Q: What is the target, and where does the binder sit on it?

A: It is a DUF2969 domain-containing protein from Lactococcus. The binder, a nanobody, is modelled against a helix and a neighbouring strand.

Q: Here are the sequences, numbered sequentially rather than by an antibody scheme.

Target: MSKKKDTELEIIDTADGAVIKSGKKTIAEIKEKSGNFVIVFSGKEIATVTSFEAALEEAIMAYNLSI

Starting nanobody: DVQLVESGGGLVQAGGSLRLSCAASGFISRINIMYWGRQAPGKGREWVSDISSDGSRTYYASSVKGRFTISRDNAKNTLYLQMNNLKPEDTALYYCVKILLVSRTLLIEVWGQGTQVTVSS

Backbone model:
């Protein structure tokens, strides 16, 4: 029968921000730029926001739309 | 520590409606994204719809857009899915999912057990 599992996403600090990973796969990058946070998804800048938590939310919602 | 309990599934004829609920309890996270997924027999999991933390932004899979409506009541910590004009291909186990920031470096998805929706022709 099917079973449920919790999925972990890791937030890994980088020199200029963070990456979000699911296992070995990078799903998004967040780059801090002049006090703002730029979200890079699938190689494209998709948004710029003013807090890290807002950047996480944008990255997660973009990932959900892509699957 | 975090629990998600889905309800509202059942057997319904094509064209009918159901309303799913997901009651969440336990740990409160600053990230508060919730979504519905589903898994049909013999298929992989499919994302259905998600809603932003404050409820102001909603997104839908193309297969359900115009028929399903996601909403949330943050005072009751409850997520809803209104399903109208149901089709046999909507038959699936529907899961509520909550995304939690459990540390500075870790997000987890917590899944409920699911509620079965069966649509007969």
């Amino acid at each position: 029968m099917s079973k449920k599992k919790d999925t972990e996403l890791e937030i890994i600090d980088t020199a200029d921000g963070a990456v979000i990973k699911s296992g070995k796969k990078t799903i998004a990058e967040i780059k801090e730029k002049s006090g703002n946070f730029v979200i890079v998804f699938s190689g494209k800048e998709i948004a710029t926001v003013t807090s890290f938590e807002a950047a996480l939310e944008e990255a997660i919602m973009a990932y959900n739309l892509s699957i | 520590d975090v629990q998600l309990v889905e309800s509202g599934g059942g057997l319904v004829q094509a064209g009918g409606s159901l309303r799913l609920s997901c009651a969440a309890s336990g740990f409160i996270s600053r990230i508060n994204i919730m979504y519905w997924g589903r898994q049909a027999p013999g298929k992989g999991r499919e994302w259905v719809s998600d809603i932003s933390s404050d409820g102001s932004r909603t997104y839908y899979a193309s297969s359900v857009k115009g028929r399903f409506t996601i909403s949330r009541d943050n005072a009751k910590n409850t997520l809803y899915l209104q399903m109208n004009n149901l089709k046999p291909e909507d038959t699936a186990l529907y899961y509520c999912v909550k995304i939690l920031l459990v540390s500075r470096t870790l997000l987890i998805e917590v899944w409920g057990q699911g509620t079965q929706v069966t649509v007969s022709s």

How are the mutants judged?

A: Each is compared with the template, the best design so far, and its substitutions carry forward only if it does better. All structures and binding changes are computed predictions, unconfirmed by measurement.

Q: The binder's Ile31 rests on target Glu53 and Leu56, Asp50 hydrogen-bonds to target Asn64, and Leu106 touches target Glu8. Does binding rise after I31Y, D50S and L106Y?

A: No, it is predicted to fall sharply. The mutant cannot be placed reliably on the target, so contacts offer no explanation.

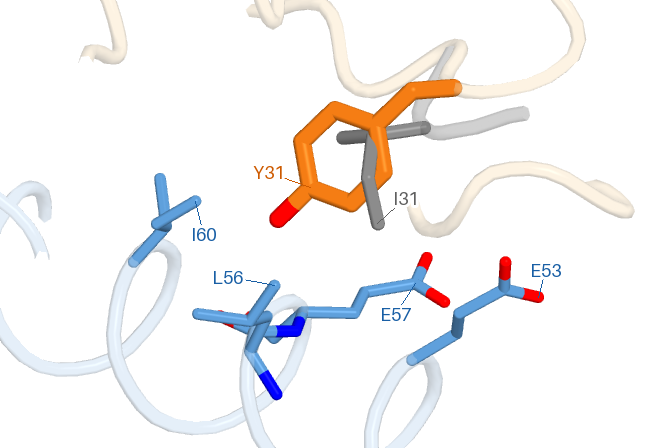
I31Y beside target Glu53, Leu56, Glu57 and Ile60, with the old side chain gray, the new one orange and target residues blue. Here and below, any dashes link polar atoms that lie close in one sampled model; the text goes by what most predictions agree on, which may be fewer bonds.

Q: The binder's Ile99 lies against target Ile60, and Ile108 grazes target Thr7 and Glu8. Are I99Y and I108L a help, a hindrance or neither?

A: Neither, really, by prediction. Tyr99 still meets target Ile60 and Leu108 settles against target Glu8, suggesting that this pair largely preserves the packing.

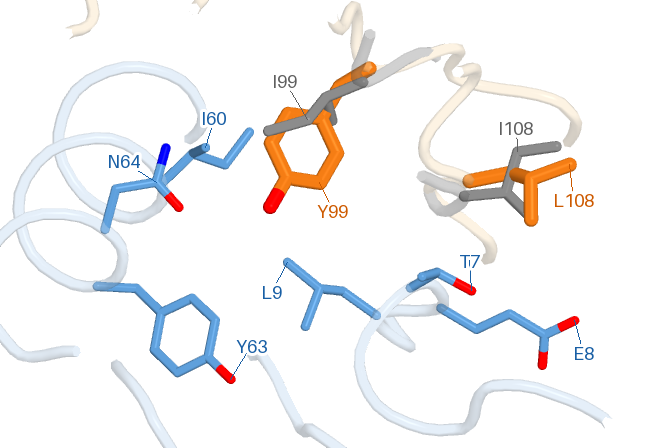
I99Y and I108L near target Thr7, Glu8 and Ile60.

Q: Ile33, in the binder's CDR1, contacts target Glu57 and Ile60. How would a mutant carrying I33F fare?

A: Likely better than the template, which it replaces. Phe33 keeps both contacts and reaches target Met61, although binder Arg30 loses its packing against target Glu53. The larger ring probably covers more of the helix's nonpolar surface.

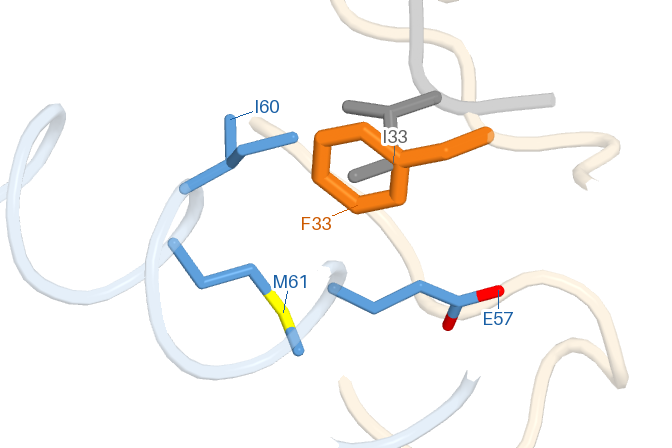
I33F with target Glu57, Ile60 and Met61.

Q: The binder's Thr105, in CDR3, pairs backbone to backbone with target Ile11. Would T105R be an upgrade?

A: No, the prediction is more of a wash. Arg105 makes the same hydrogen bond, presumably because this main-chain pairing depends little on the side chain.

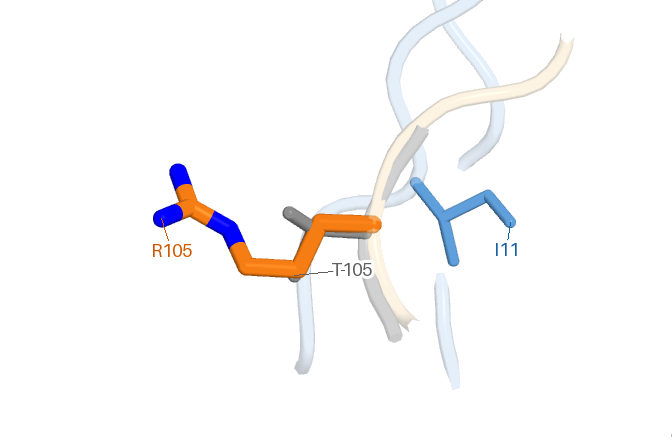
T105R beside target Ile11.

Q: The binder's Tyr35 brushes target Asn64, Asp50 now touches target Met61 besides bonding to Asn64, and Ser52 grazes target Glu57. What consequence do Y35I, D50L and S52G have?

A: Predicted binding becomes weaker, and no dependable arrangement emerges. Losing the polar group at position 50 may contribute, but the three effects cannot be separated.

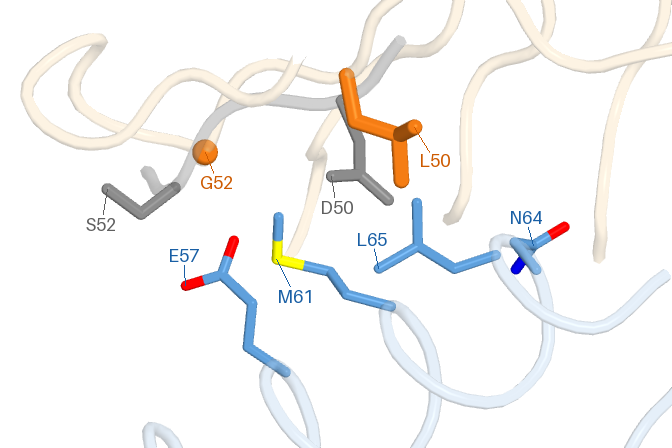
D50L and S52G near target Glu57, Met61, Asn64 and Leu65.

Q: Leu107, in CDR3, lies against target Leu9 and Ile11 and shares a backbone hydrogen bond with that leucine. Does binding rise after L107F?

A: No, it is expected to fall. Phe107 keeps the packing and adds target Leu56 and Ile60, but the backbone bond disappears, as does binder Glu109's packing against target Thr7. The ring may disturb the strand pairing, at a cost that new contacts with target Asp6 and Met1 elsewhere do not repay.

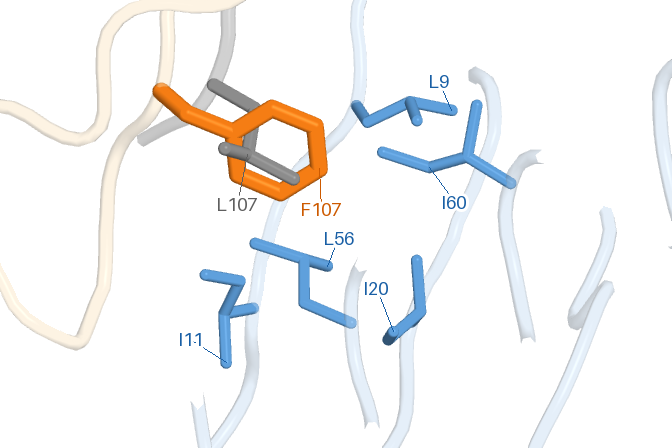
L107F among target Leu9, Ile11, Ile20, Leu56 and Ile60.

Q: The binder's Arg30 forms a salt bridge with target Glu53, Tyr35 brushes target Asn64, and Glu109 meets target Thr7 through packing and a backbone bond. What is your verdict on R30V, Y35R and E109Y?

A: A predicted hindrance. Valine cannot form that salt bridge, which may matter, but without a trustworthy model of the complex the cause stays open.

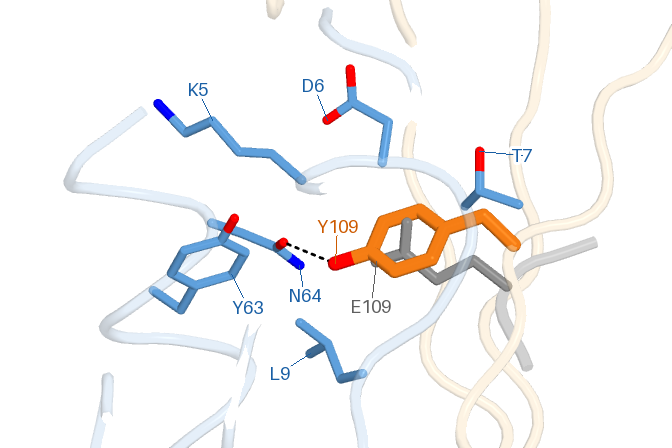
E109Y near target Lys5, Asp6, Thr7 and Tyr63.

Q: The binder's Leu106 leans on target Glu8. Were it to carry L106N, how would it fare?

A: Likely on par with the template. Asn106 has no lasting contact, while binder Leu4 gains a backbone hydrogen bond to target Ser2 and Arg30 again rests on target Glu53. Either the leucine contributes little or those gains offset its loss.

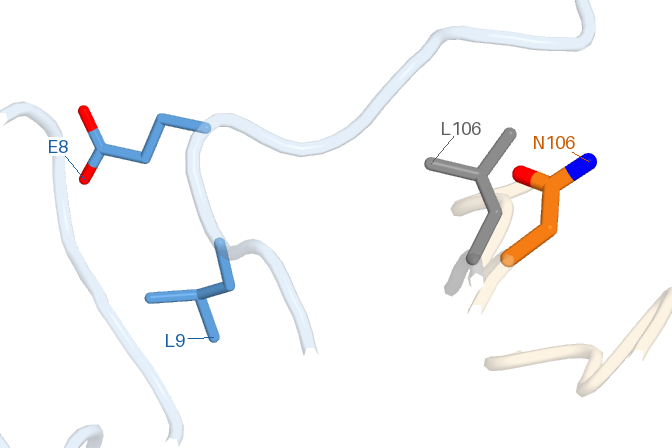
L106N beside target Glu8 and Leu9.

Q: The binder's Asp50 meets target Met61 and Asn64, and Thr105 pairs with target Ile11. Suppose D50E and T105I are swapped in. Is that an upgrade?

A: No, a large predicted downgrade, with no reliable placement. Glutamate keeps the charge but is longer, so it may fit poorly, although Ile105 could share the blame.

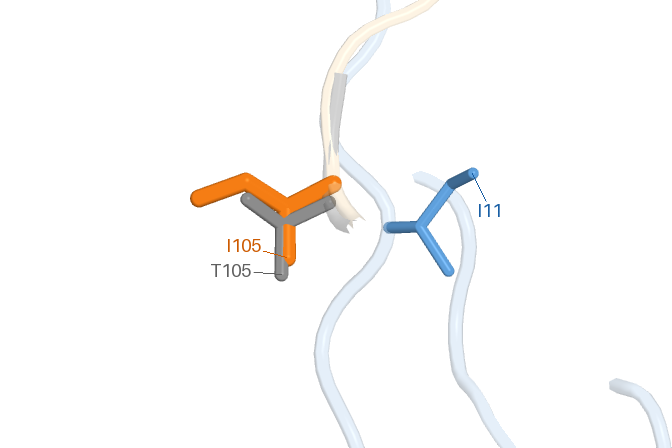
T105I beside target Ile11.

Q: What does D50V alone do, given those same contacts of Asp50 in CDR2?

A: Computed binding becomes weaker. The new contacts are uncertain, but here the loss belongs to position 50. Branched, nonpolar valine plausibly suits the space beside target Asn64 less well than a short polar side chain.

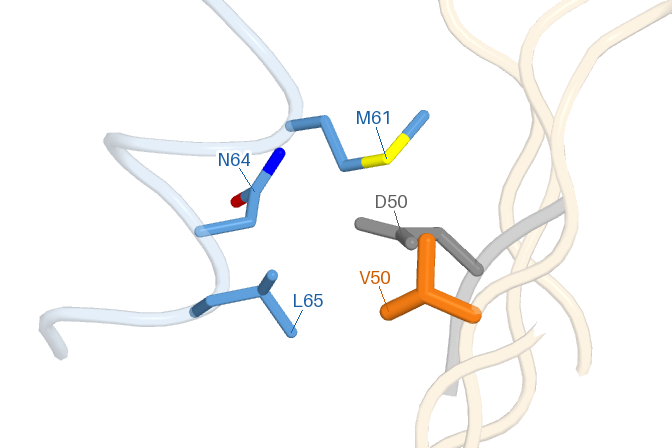
D50V near target Met61, Asn64 and Leu65.

Q: In CDR3, Arg104 forms a salt bridge with target Asp13, Thr105 pairs with target Ile11, and Leu107 holds target Leu9 and Ile11. Does binding rise after R104L, T105I and L107F?

A: No, it falls steeply in the prediction, and the bound arrangement is unclear. L107F is already unfavorable alone, and removing a charge pair along the same strand may compound it.

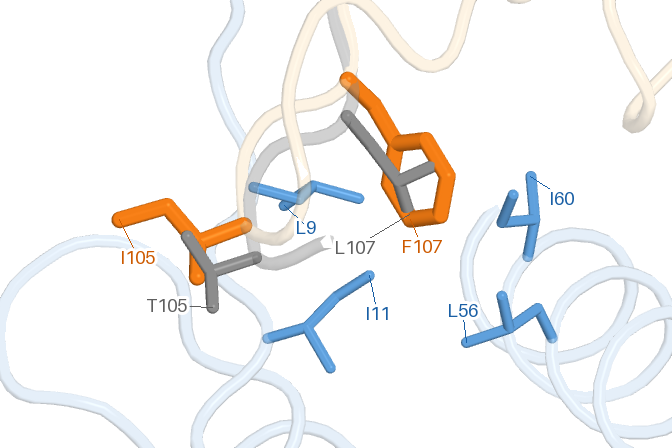
L107F and T105I with target Leu9, Ile11, Leu56 and Ile60.

Q: The binder's Ile31 touches target Glu53 and Leu56. Does I31V help, hinder or do neither?

A: Neither, as modelled. The shorter Val31 keeps target Glu53 but no longer reaches Leu56, which suggests that isoleucine's contact there is worth little.

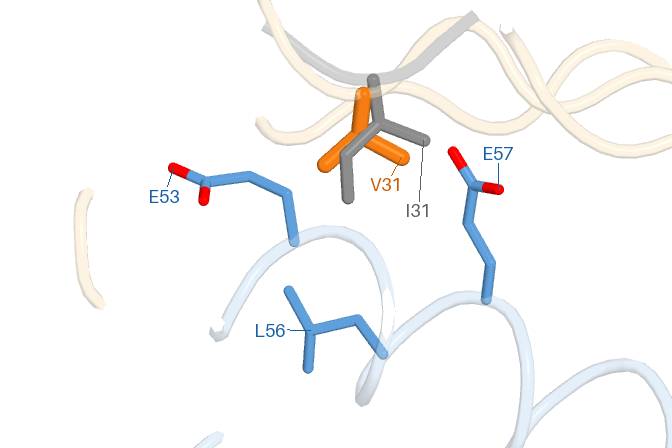
I31V near target Glu53, Leu56 and Glu57.

Q: With the binder's Ile31 on target Glu53 and Leu56, Asp50 on target Met61 and Asn64, and Ile99 on target Ile60, how would I31F, D50Q and I99M fare?

A: Likely worse than the template. Yet Phe31 adds target Glu57 and Ile60, Gln50 keeps both the packing and the hydrogen bond, and Met99 still touches target Ile60. The contacts do not explain the decline.

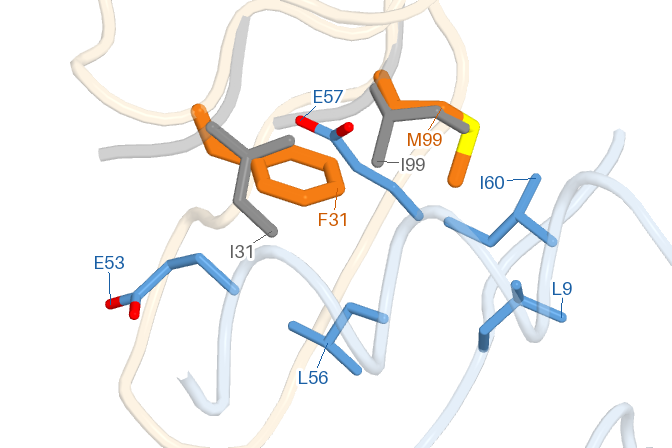
I31F and I99M with target Glu53, Leu56, Glu57 and Ile60.

Q: In CDR3, Ile99 rests on target Ile60 and Ile108 on target Glu8. Would I99V with I108K be an upgrade?

A: Yes, a predicted upgrade, and this mutant becomes the template. Val99 retains target Ile60, while Lys108 only skims target Thr7 and Glu8. Positive charge near that glutamate may help, or the smaller valine may fit more easily; neither substitution is tested alone.

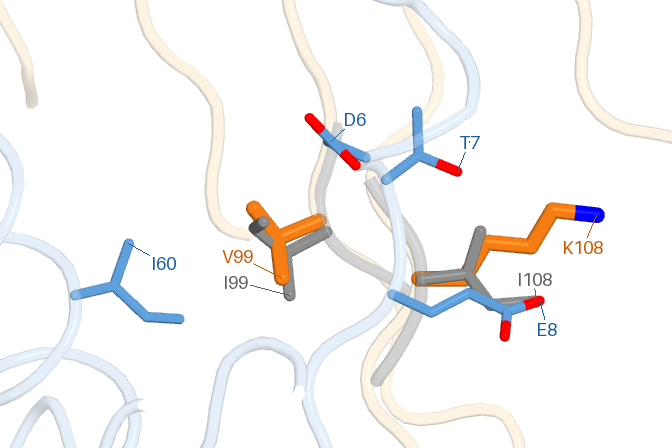
I108K and I99V near target Asp6, Thr7, Glu8 and Ile60.

Q: The binder's Phe33 covers target Glu57, Ile60 and Met61, Arg57 forms a salt bridge with target Glu58, and Tyr59 lies on target Met61 and Leu65. What follows from F33D, R57G and Y59V?

A: Modelled binding weakens. Asp33 keeps only target Glu57, Gly57 just grazes target Met61, and Val59 loses target Leu65. The likely costs are less nonpolar cover, a missing salt bridge and two acids side by side.

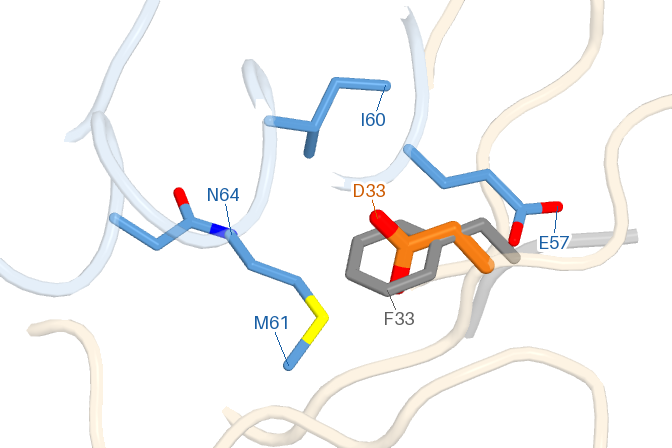
F33D facing target Glu57, Ile60, Met61 and Asn64.

Q: The binder's Arg57 pairs with target Glu58, and Leu107 now touches target Leu9, Ile11 and Leu56. Does binding rise after R57N and L107I?

A: No, it is predicted to stay flat. Asn57 finds no steady partner, while Ile107 keeps the packing and backbone bond and adds target Ile60. The salt bridge may be dispensable, or the extra packing may compensate.

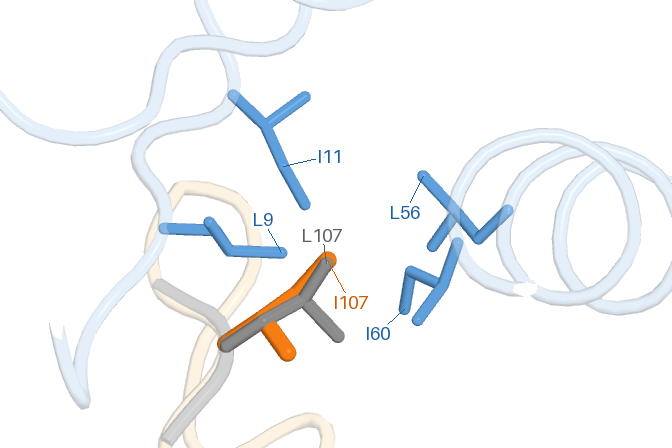
L107I among target Leu9, Ile11, Leu56 and Ile60.

Q: The binder's Ile31 now rests only on target Glu53, Phe33 covers target Glu57, Ile60 and Met61, and Thr105 pairs with target Ile11. What is your verdict on I31F, F33L and T105Y?

A: A help, by prediction, so this becomes the template. Phe31 spans target Glu53, Leu56 and Glu57, Leu33 keeps its predecessor's contacts, and Tyr105 adds a hydrogen bond to target Asp13 while retaining the backbone pairing. Binder Leu107 trades target Leu56 for Ile60. Broader helix cover and the new bond may both contribute, but no single substitution can be credited.

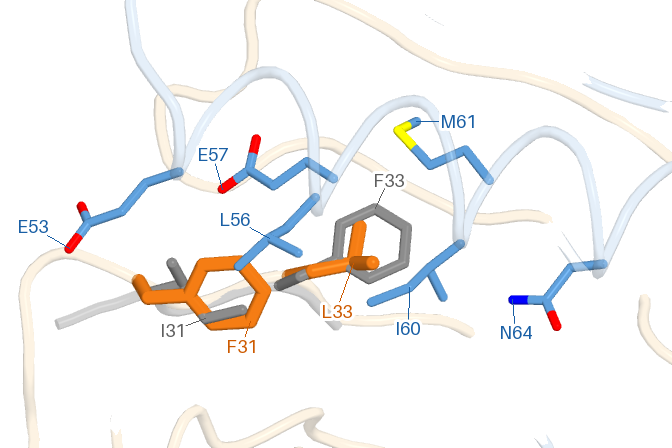
F33L and I31F with target Glu53, Leu56, Glu57, Ile60 and Met61.

Q: Which design is best overall?

A: That last template, carrying I31F, I33L, I99V, T105Y and I108K relative to the start. It is predicted to bind far better than the starting nanobody, with moderate confidence in the modelled interface.

Its sequence is: DVQLVESGGGLVQAGGSLRLSCAASGFISRFNLMYWGRQAPGKGREWVSDISSDGSRTYYASSVKGRFTISRDNAKNTLYLQMNNLKPEDTALYYCVKVLLVSRYLLKEVWGQGTQVTVSS

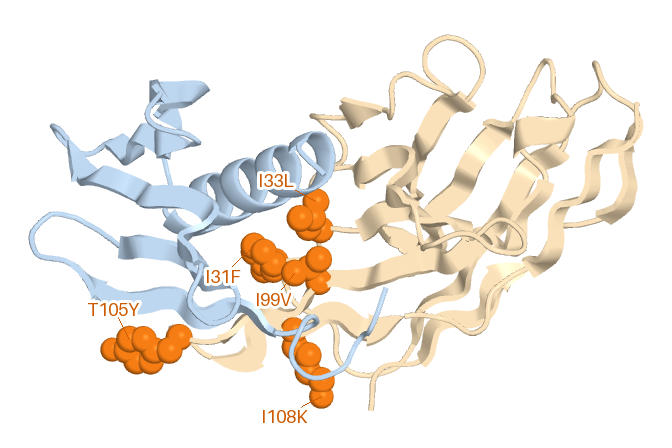
The whole final complex, with the target pale blue, the binder pale orange and side chains that differ from the start as orange spheres.

Q: What does this target want from a binder?

A: Along the helix, the predictions favor nonpolar side chains at binder positions 31, 33 and 99, covering target Leu56, Ile60 and Met61. Phenylalanine, leucine and valine serve in the best design, although Phe31 also appears in a poorer mutant. Around that patch, binder Arg30, Ser53 and Arg57 give target Glu53, Glu57 and Glu58 their respective polar partners, while binder Trp47 and Tyr59 extend the packing.

Along the strand, they favor backbone pairing from binder positions 105, 107 and 109 to target Ile11, Leu9 and Thr7. Leucine or isoleucine at 107 preserves it, tyrosine at 105 also reaches target Asp13, and lysine at 108 lies against target Glu8 in the best design.

They also favor keeping binder Asp50: every mutant that changes it does worse, though only valine is tested alone and the best design lacks its hydrogen bond to target Asn64. They disfavor phenylalanine at 107 and, less certainly, an acid at 33 combined with smaller side chains at binder positions 57 and 59.